# Nanobody side chains at the surface of a NUDIX domain

The target was a NUDIX domain-containing protein from Acidimicrobiia.

Target sequence: MPEPCVGAVLLWDGALLLVKRGQEPGIGQWSLPGGRLEPQEAWQDGVEREVQEETGLKVNCGEFVGWVERSVAGHRYLIADFFVTTEDPSGATPGDDAGDLTFVDPEQIKSLELTAGLEEFLFQHSVLTP

Starting nanobody, numbered sequentially along the chain: QVQLVESGGSLVQPGGSLRLSCAASGRTFSTYSMGWFRQAPGKEREFVAAINWSGDSTNYADSAKGRFTLSRDNTKNTVYLQMNSLKPDDTAVYYCAAARLFSTRLTEALVKYWGQGTQVTVSS

Here is the predicted structure of the unmutated complex.
């Protein structure tokens, strides 16, 4: 059975929050903030917790964006992605597991190495537009 | 509209000092790493220095280490480049740059806003 995970889509002033992976798989690649749900944790609580852990930001969970399925090194993940909002992003800092963070503008996303399938997901759900 | 406006470029003798300023307007830059690039005649623009969002981490090109100091004042939306022990090789147009990157690993590809540049000339 796939492991349940969450991810966060935070847009601030038109720019998307990404974190740089500090651990394998995909070390050095950029992804949405997120991670595994804890036992008995509601999806919305999980996304708010993961954002705070990885970026230090307090966020409010909003609408569901979509599902992502990943298979990596024999492990299967089912990721629920949600829009989140923050009142002030200026306190953001990478958590212990992240190597860096950015609010990337859509026109600059190609300058980043994204985790597999992320750019396609963002276009499919109109998070990025041409 | 967002603007970065450099100032402080001048003609100076070798060994002299200059302080460059970059004032940002049109929005708060508290989620931007900021820095300086420079371009000498006939050369590609090169990284000089960058400072992170909070101002507590900086990165300098090898040619700038020990001679240049970058700082920022977020209440004034301004960054400063103090340049000491200037050499003729420092002659260039200096450009202020801003990118939405937490770290100080600022590359041209990630720069969202460029200033128009200020000329620094180091000559006898």
């Amino acid at each position: 059975m796939p492991e349940p995970c969450v991810g966060a889509v935070l847009l601030w002033d038109g720019a998307l929050l990404l974190v740089k992976r500090g651990q394998e798989p995909g070390i050095g690649q950029w992804s949405l903030p997120g991670g595994r749900l804890e036992p008995q944790e509601a999806w919305q609580d999980g996304v708010e917790r993961e954002v705070q852990e990885e970026t230090g930001l307090k966020v409010n969970c909003g609408e569901f964006v979509g599902w992502v399925e990943r298979s990596v090194a024999g492990h299967r993940y089912l990721i629920a992605d949600f829009f989140v909002t923050t009142e002030d992003p200026s306190g953001a800092t990478p958590g212990d597991d992240a190597g860096d963070l950015t609010f990337v503008d859509p026109e600059q996303i190609k300058s980043l190495e994204l985790t597999a399938g992320l750019e396609e997901f963002l276009f499919q759900h109109s998070v990025l537009t041409p | 509209q967002v603007q970065l406006v450099e100032s402080g470029g001048s003609l100076v003798q070798p060994g002299g000092s200059l302080r460059l300023s970059c004032a940002a307007s049109g929005r708060t830059f508290s989620t931007y790493s900021m820095g300086w690039f420079r371009q000498a005649p006939g050369k590609e623009r090169e990284f000089v220095a960058a400072i992170n969002w909070s101002g507590d981490s900086t990165n300098y090109a090898d040619s700038a280490k020990g001679r240049f100091t970058l700082s920022r004042d977020n209440t004034k939306n301004t960054v400063y480049l103090q340049m000491n022990s200037l050499k003729p090789d420092d002659t260039a147009v200096y450009y202020c740059a801003a990118a939405r990157l937490f770290s100080t690993r600022l590359t041209e590809a990630l720069v969202k806003y460029w200033g128009q540049g200020t000329q620094v000339t180091v000559s006898s």

All structures and binding outcomes described here were predicted, with no experimental measurements behind them.

## CDR3 along the target strand

The first candidate changed F to R at position 102 and S to R at position 103, both in the binder's CDR3. F102 had rested against target T93, P94 and L101, while S103 had hydrogen-bonded to target D100. This variant was predicted to lose much of its affinity. No reliable complex emerged, perhaps because long, charged side chains suited neither the nonpolar patch nor the close approach to D100.

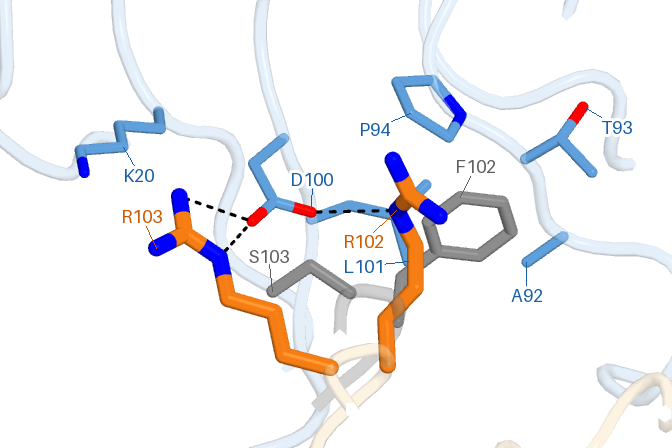
F to R at position 102 and S to R at position 103 near target T93, P94, D100 and L101, with old side chains gray, new ones orange and target residues blue. The close-ups each come from a single predicted structure, whose polar contacts are dashed; a bond that most other predictions lack is treated as absent in the text.

The next candidate changed L to P at position 101 and A to S at position 109. The leucine had touched target W30 and D100, and the alanine had grazed Q108 and S111. The pair seemed to diminish predicted affinity. The binder's placement was uncertain, but proline may have distorted the backbone that paired with the target strand.

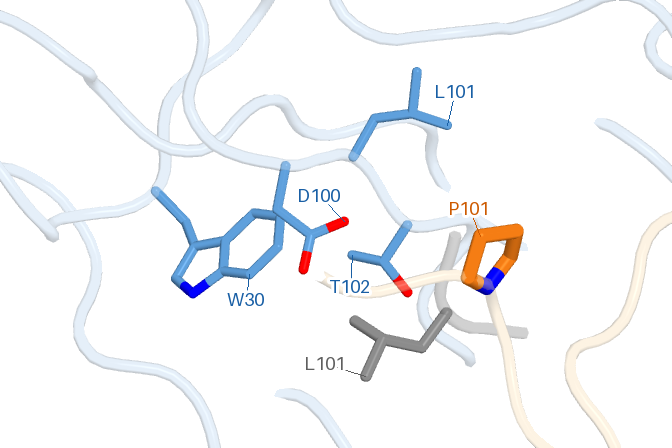
L to P at position 101, overlaid on the earlier design's pose, near target W30 and D100.

Two changes were then made to the starting binder: F to Y at position 102, against target T93, P94 and L101, and A to H at position 109, beside Q108 and S111. The computed outcome was essentially no change, and neither was kept. Tyrosine preserved the phenylalanine's contacts, suggesting room for a hydroxyl on the ring. Histidine met target S111, while binder R100 lost its hydrogen bond to the target W12 backbone.

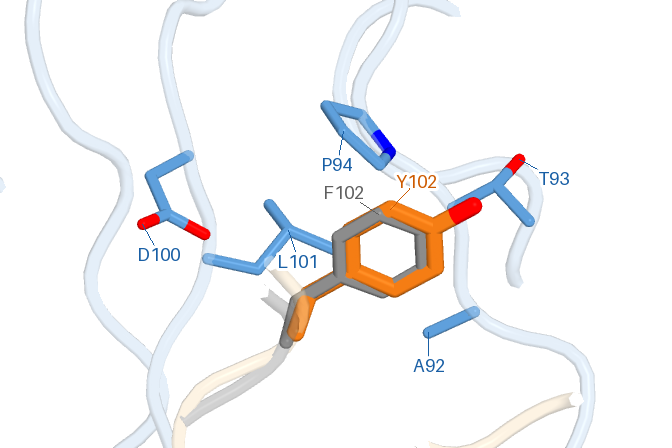
F to Y at position 102 near target T93, P94 and L101.

Another candidate changed R to H at position 100 and L to Y at position 110. The arginine had formed a salt bridge with target D13 and contacted W12, A15, T102 and F103; the leucine had contacted Q108 and L112. This variant lost predicted affinity. It could not be placed with confidence, although a shorter, mostly neutral histidine would probably have forfeited the salt bridge.

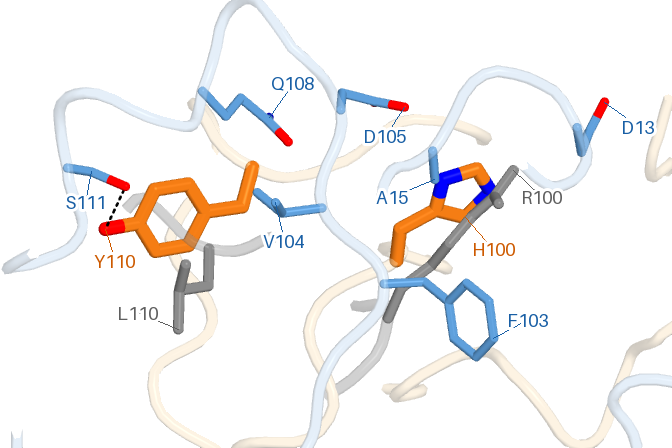
R to H at position 100 and L to Y at position 110 near target D13, F103 and Q108.

## CDR1, CDR2 and the adjoining CDR3 contacts

A change of T to V at position 31, which touched target P89 and S90, accompanied L to I at position 101, which touched W30 and D100. Together they seemed to enhance predicted affinity, and this candidate became the current lead. Both positions kept their partners, and isoleucine also reached target T102. Binder R100 gained a salt bridge with target D105 but lost its bond to W12. A closer nonpolar fit may have helped, though neither change was tested alone.

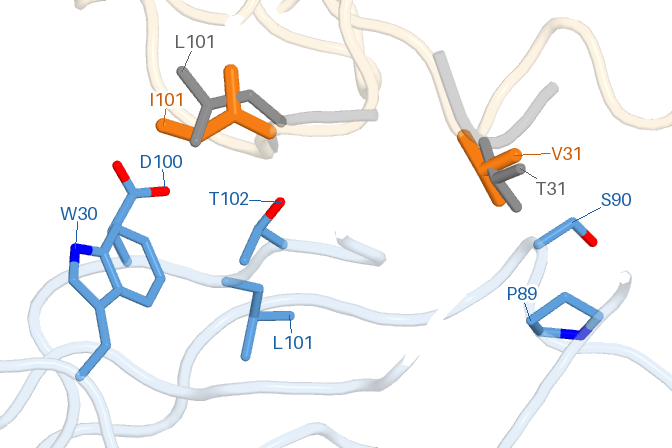
T to V at position 31 and L to I at position 101 near target P89, S90, W30 and T102.

The current lead then received S to H at position 54 and R to F at position 100. The serine had lacked a stable partner, whereas the arginine had formed salt bridges with target D13 and D105 and lain against A15 and F103. The predicted outcome was an improvement, and both changes were carried forward. Histidine touched target G91 and hydrogen-bonded to the A92 backbone, while phenylalanine settled against V104, Q108 and L112. These contacts apparently outweighed the loss of both salt bridges and of backbone hydrogen bonds from binder positions 109 to 111 to target Q108.

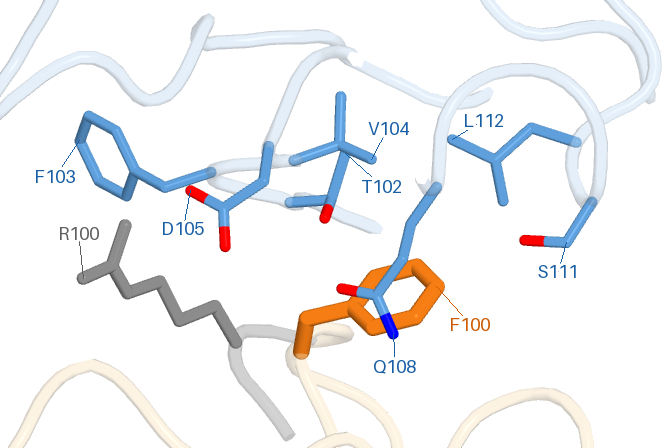
R to F at position 100 near target V104, Q108 and L112.

The following candidate changed H to N at position 54, beside target G91 and A92, and F to M at position 100, against V104, Q108 and L112. This variant lost affinity sharply in the prediction. With no dependable pose, the cause was unclear; flexible methionine may have been a poor substitute for a flat ring despite being nonpolar.

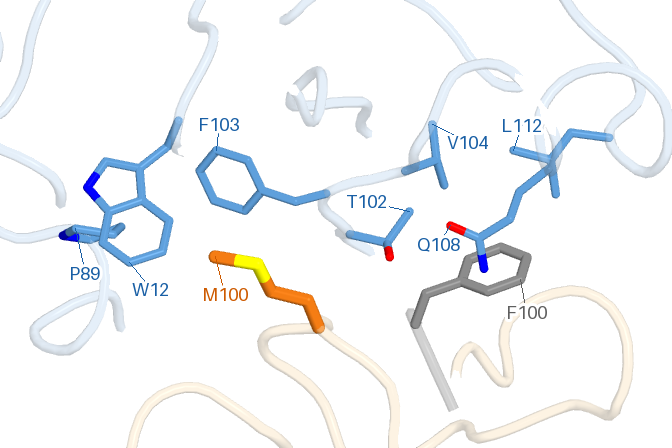
F to M at position 100 near target V104, Q108 and L112.

Next, F to S at position 100 was paired with F to L at position 102. These rings had covered target V104, Q108 and L112, and T93, P94 and L101, respectively. The pair seemed to diminish modelled affinity greatly. Serine hydrogen-bonded to the target F103 backbone but gave up the ring's packing partners. Leucine kept a backbone bond to target L101, yet packed only against P94. The added hydrogen bonds probably could not repay the lost nonpolar contact.

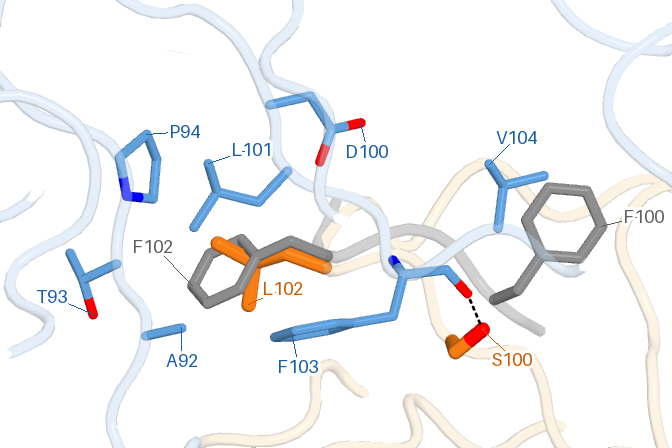
F to S at position 100 and F to L at position 102 near target P94, L101, F103 and V104.

## The surface around target W12, F103 and D105

Two further changes were made: W to R at position 53 and K to R at position 112. The tryptophan had lain across target A92, L101, T102 and F103, and the lysine had formed a salt bridge with D105 and touched Q108. The computed outcome was an improvement, making this the current lead.

The binder shifted on the target. Its R53 had no lasting contact, and its H54 left target G91 and A92. Binder F100 now lay against target W12, S90, L101 and F103, while R112 kept the D105 salt bridge and added a hydrogen bond to the W12 backbone. Removing the bulky tryptophan may have freed surface for F100, and arginine's branched tip may have helped it hold both partners.

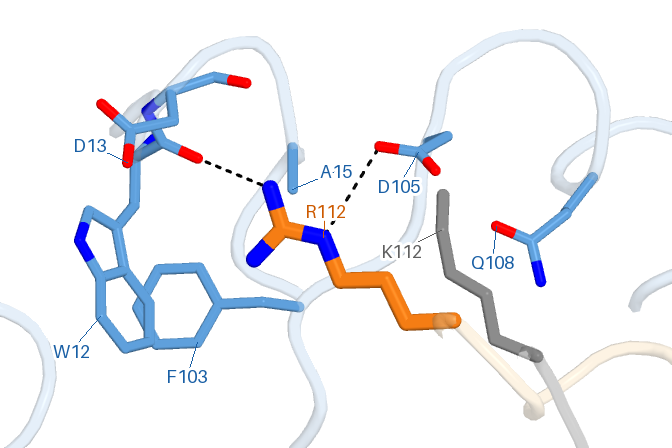
K to R at position 112 near target W12 and D105.

The next candidate restored two starting residues: R to W at position 53, which had no stable partner, and F to R at position 100, which touched target W12, S90, L101 and F103. This variant was predicted to lose substantial affinity. The pose moved again, with tryptophan back on target A92, L101 and F103 and binder H54 back on G91 and A92. Arginine contacted target F103 and formed a salt bridge with D105, but binder A109 and L110 lost packing contacts. The result suggested that the L101 and F103 surface was better served by a ring from position 100 than from position 53.

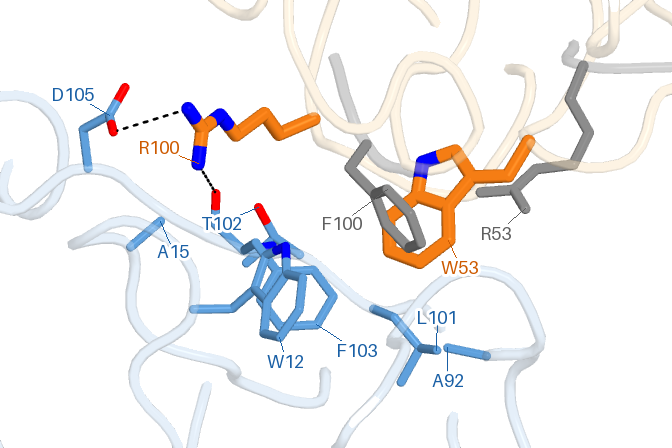
R to W at position 53 and F to R at position 100 near target A92, L101, F103 and D105.

F to R at position 100 was also combined with R to K at position 112, replacing the ring on target W12, S90, L101 and F103 and the arginine linking W12 and D105. These changes seemed to diminish predicted affinity severely. No trustworthy pose was obtained, possibly because two neighboring anchors were disturbed at once.

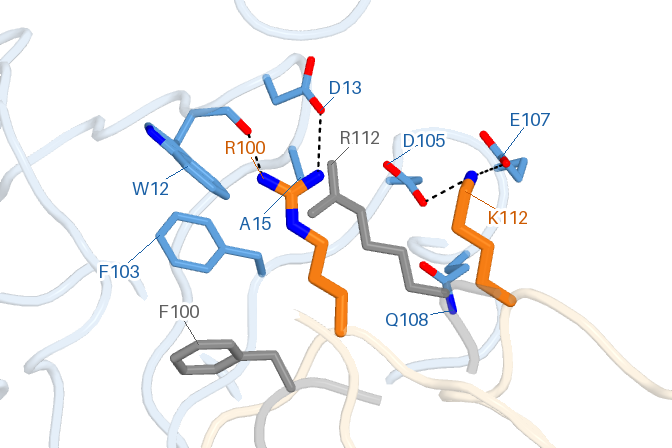
F to R at position 100 and R to K at position 112 near target W12, F103 and D105.

The current lead was next given Y to F at position 32 and R to K at position 112. The CDR1 tyrosine had only brushed target W12, while the arginine had bonded to W12 and D105. The predicted outcome was a large decline. Phenylalanine made no persistent contact, and lysine kept the salt bridge but lost the W12 hydrogen bond. Positive charge alone therefore appeared insufficient in this pose, although the missing tyrosine hydroxyl may also have mattered.

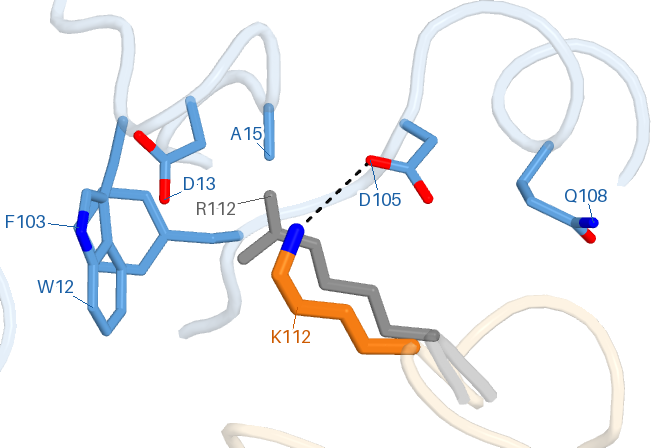
R to K at position 112 near target W12 and D105.

Another candidate joined Y to F at position 32, at the edge of target W12, with F to R at position 100, against W12, S90, L101 and F103. This variant lost much of its computed affinity. Its orientation was unresolved, but the result was consistent with a charged side chain being ill suited to that largely nonpolar patch.

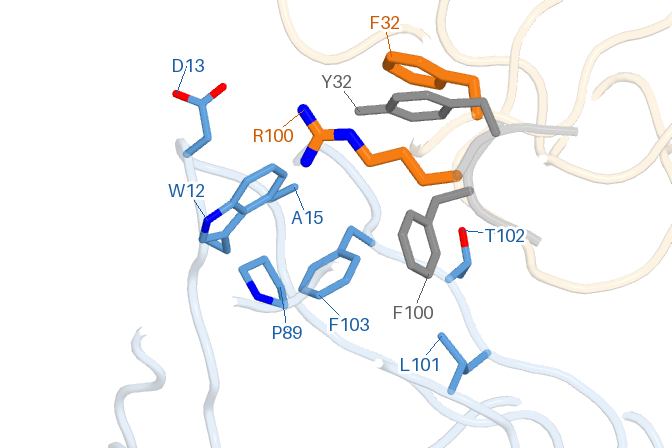
Y to F at position 32 and F to R at position 100 near target W12, L101 and F103.

A change of A to W at position 109 came with R to E at position 112. The alanine had sat against target S111 and L112, with a backbone bond to Q108, and the arginine had held W12 and D105. The pair seemed to reduce predicted affinity steeply. No convincing complex was found; glutamate may have been repelled by D105, and tryptophan may have crowded the target near S111.

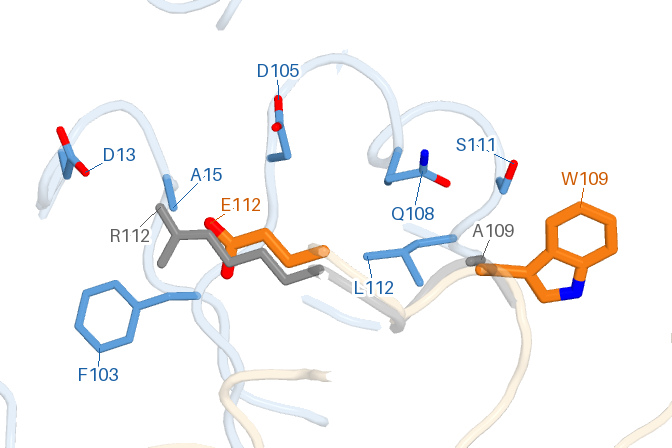
A to W at position 109 and R to E at position 112 near target D105, Q108, S111 and L112.

The binder was also changed from Y to H at position 32, which lightly touched target W12, and from R to G at position 112, which engaged W12 and D105. The modelled outcome was a large decline. The binding geometry was uncertain, but glycine had no side chain to replace the arginine's bonds and may also have loosened the loop.

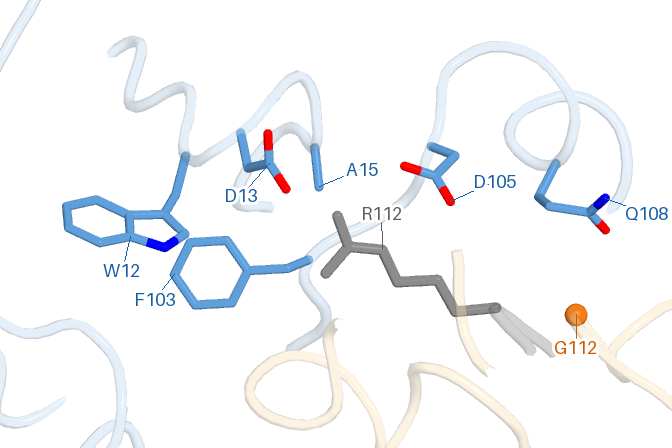
R to G at position 112 near target W12 and D105.

## The interface as a whole

The best design carried T to V at position 31, W to R at position 53, S to H at position 54, R to F at position 100, L to I at position 101 and K to R at position 112. It was predicted to bind far better than the starting nanobody, with moderate confidence in the modelled interface.

Its sequence was: QVQLVESGGSLVQPGGSLRLSCAASGRTFSVYSMGWFRQAPGKEREFVAAINRHGDSTNYADSAKGRFTLSRDNTKNTVYLQMNSLKPDDTAVYYCAAAFIFSTRLTEALVRYWGQGTQVTVSS

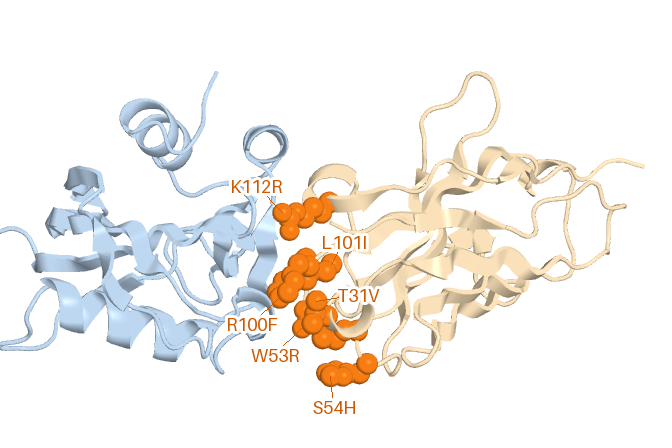
The whole final complex, with the target pale blue, the binder pale orange and side chains that differ from the start as orange spheres.

The predictions favored an interface carried by CDR3. They called for phenylalanine at position 100 against target W12, S90, L101 and F103, and an aromatic ring at position 102 over target T93, P94 and L101, where tyrosine also appeared acceptable. At position 112 they favored arginine, which reached both target D105 and the W12 backbone. In supporting roles, binder S103 hydrogen-bonded to target D100, binder L110 lay against target W30, T102 and L112, and the backbone of binder A109 and V111 bonded to target Q108.

The predictions disfavored candidates that gave up the ring at position 100 or 102, put proline at 101, or replaced the arginine at 112 with lysine, glutamate or glycine. Because changes came in pairs, these preferences remained inferences. Overall, the modelled target favored aromatic rings on its nonpolar patches, flanked by side chains able to bond to its aspartates and exposed backbone.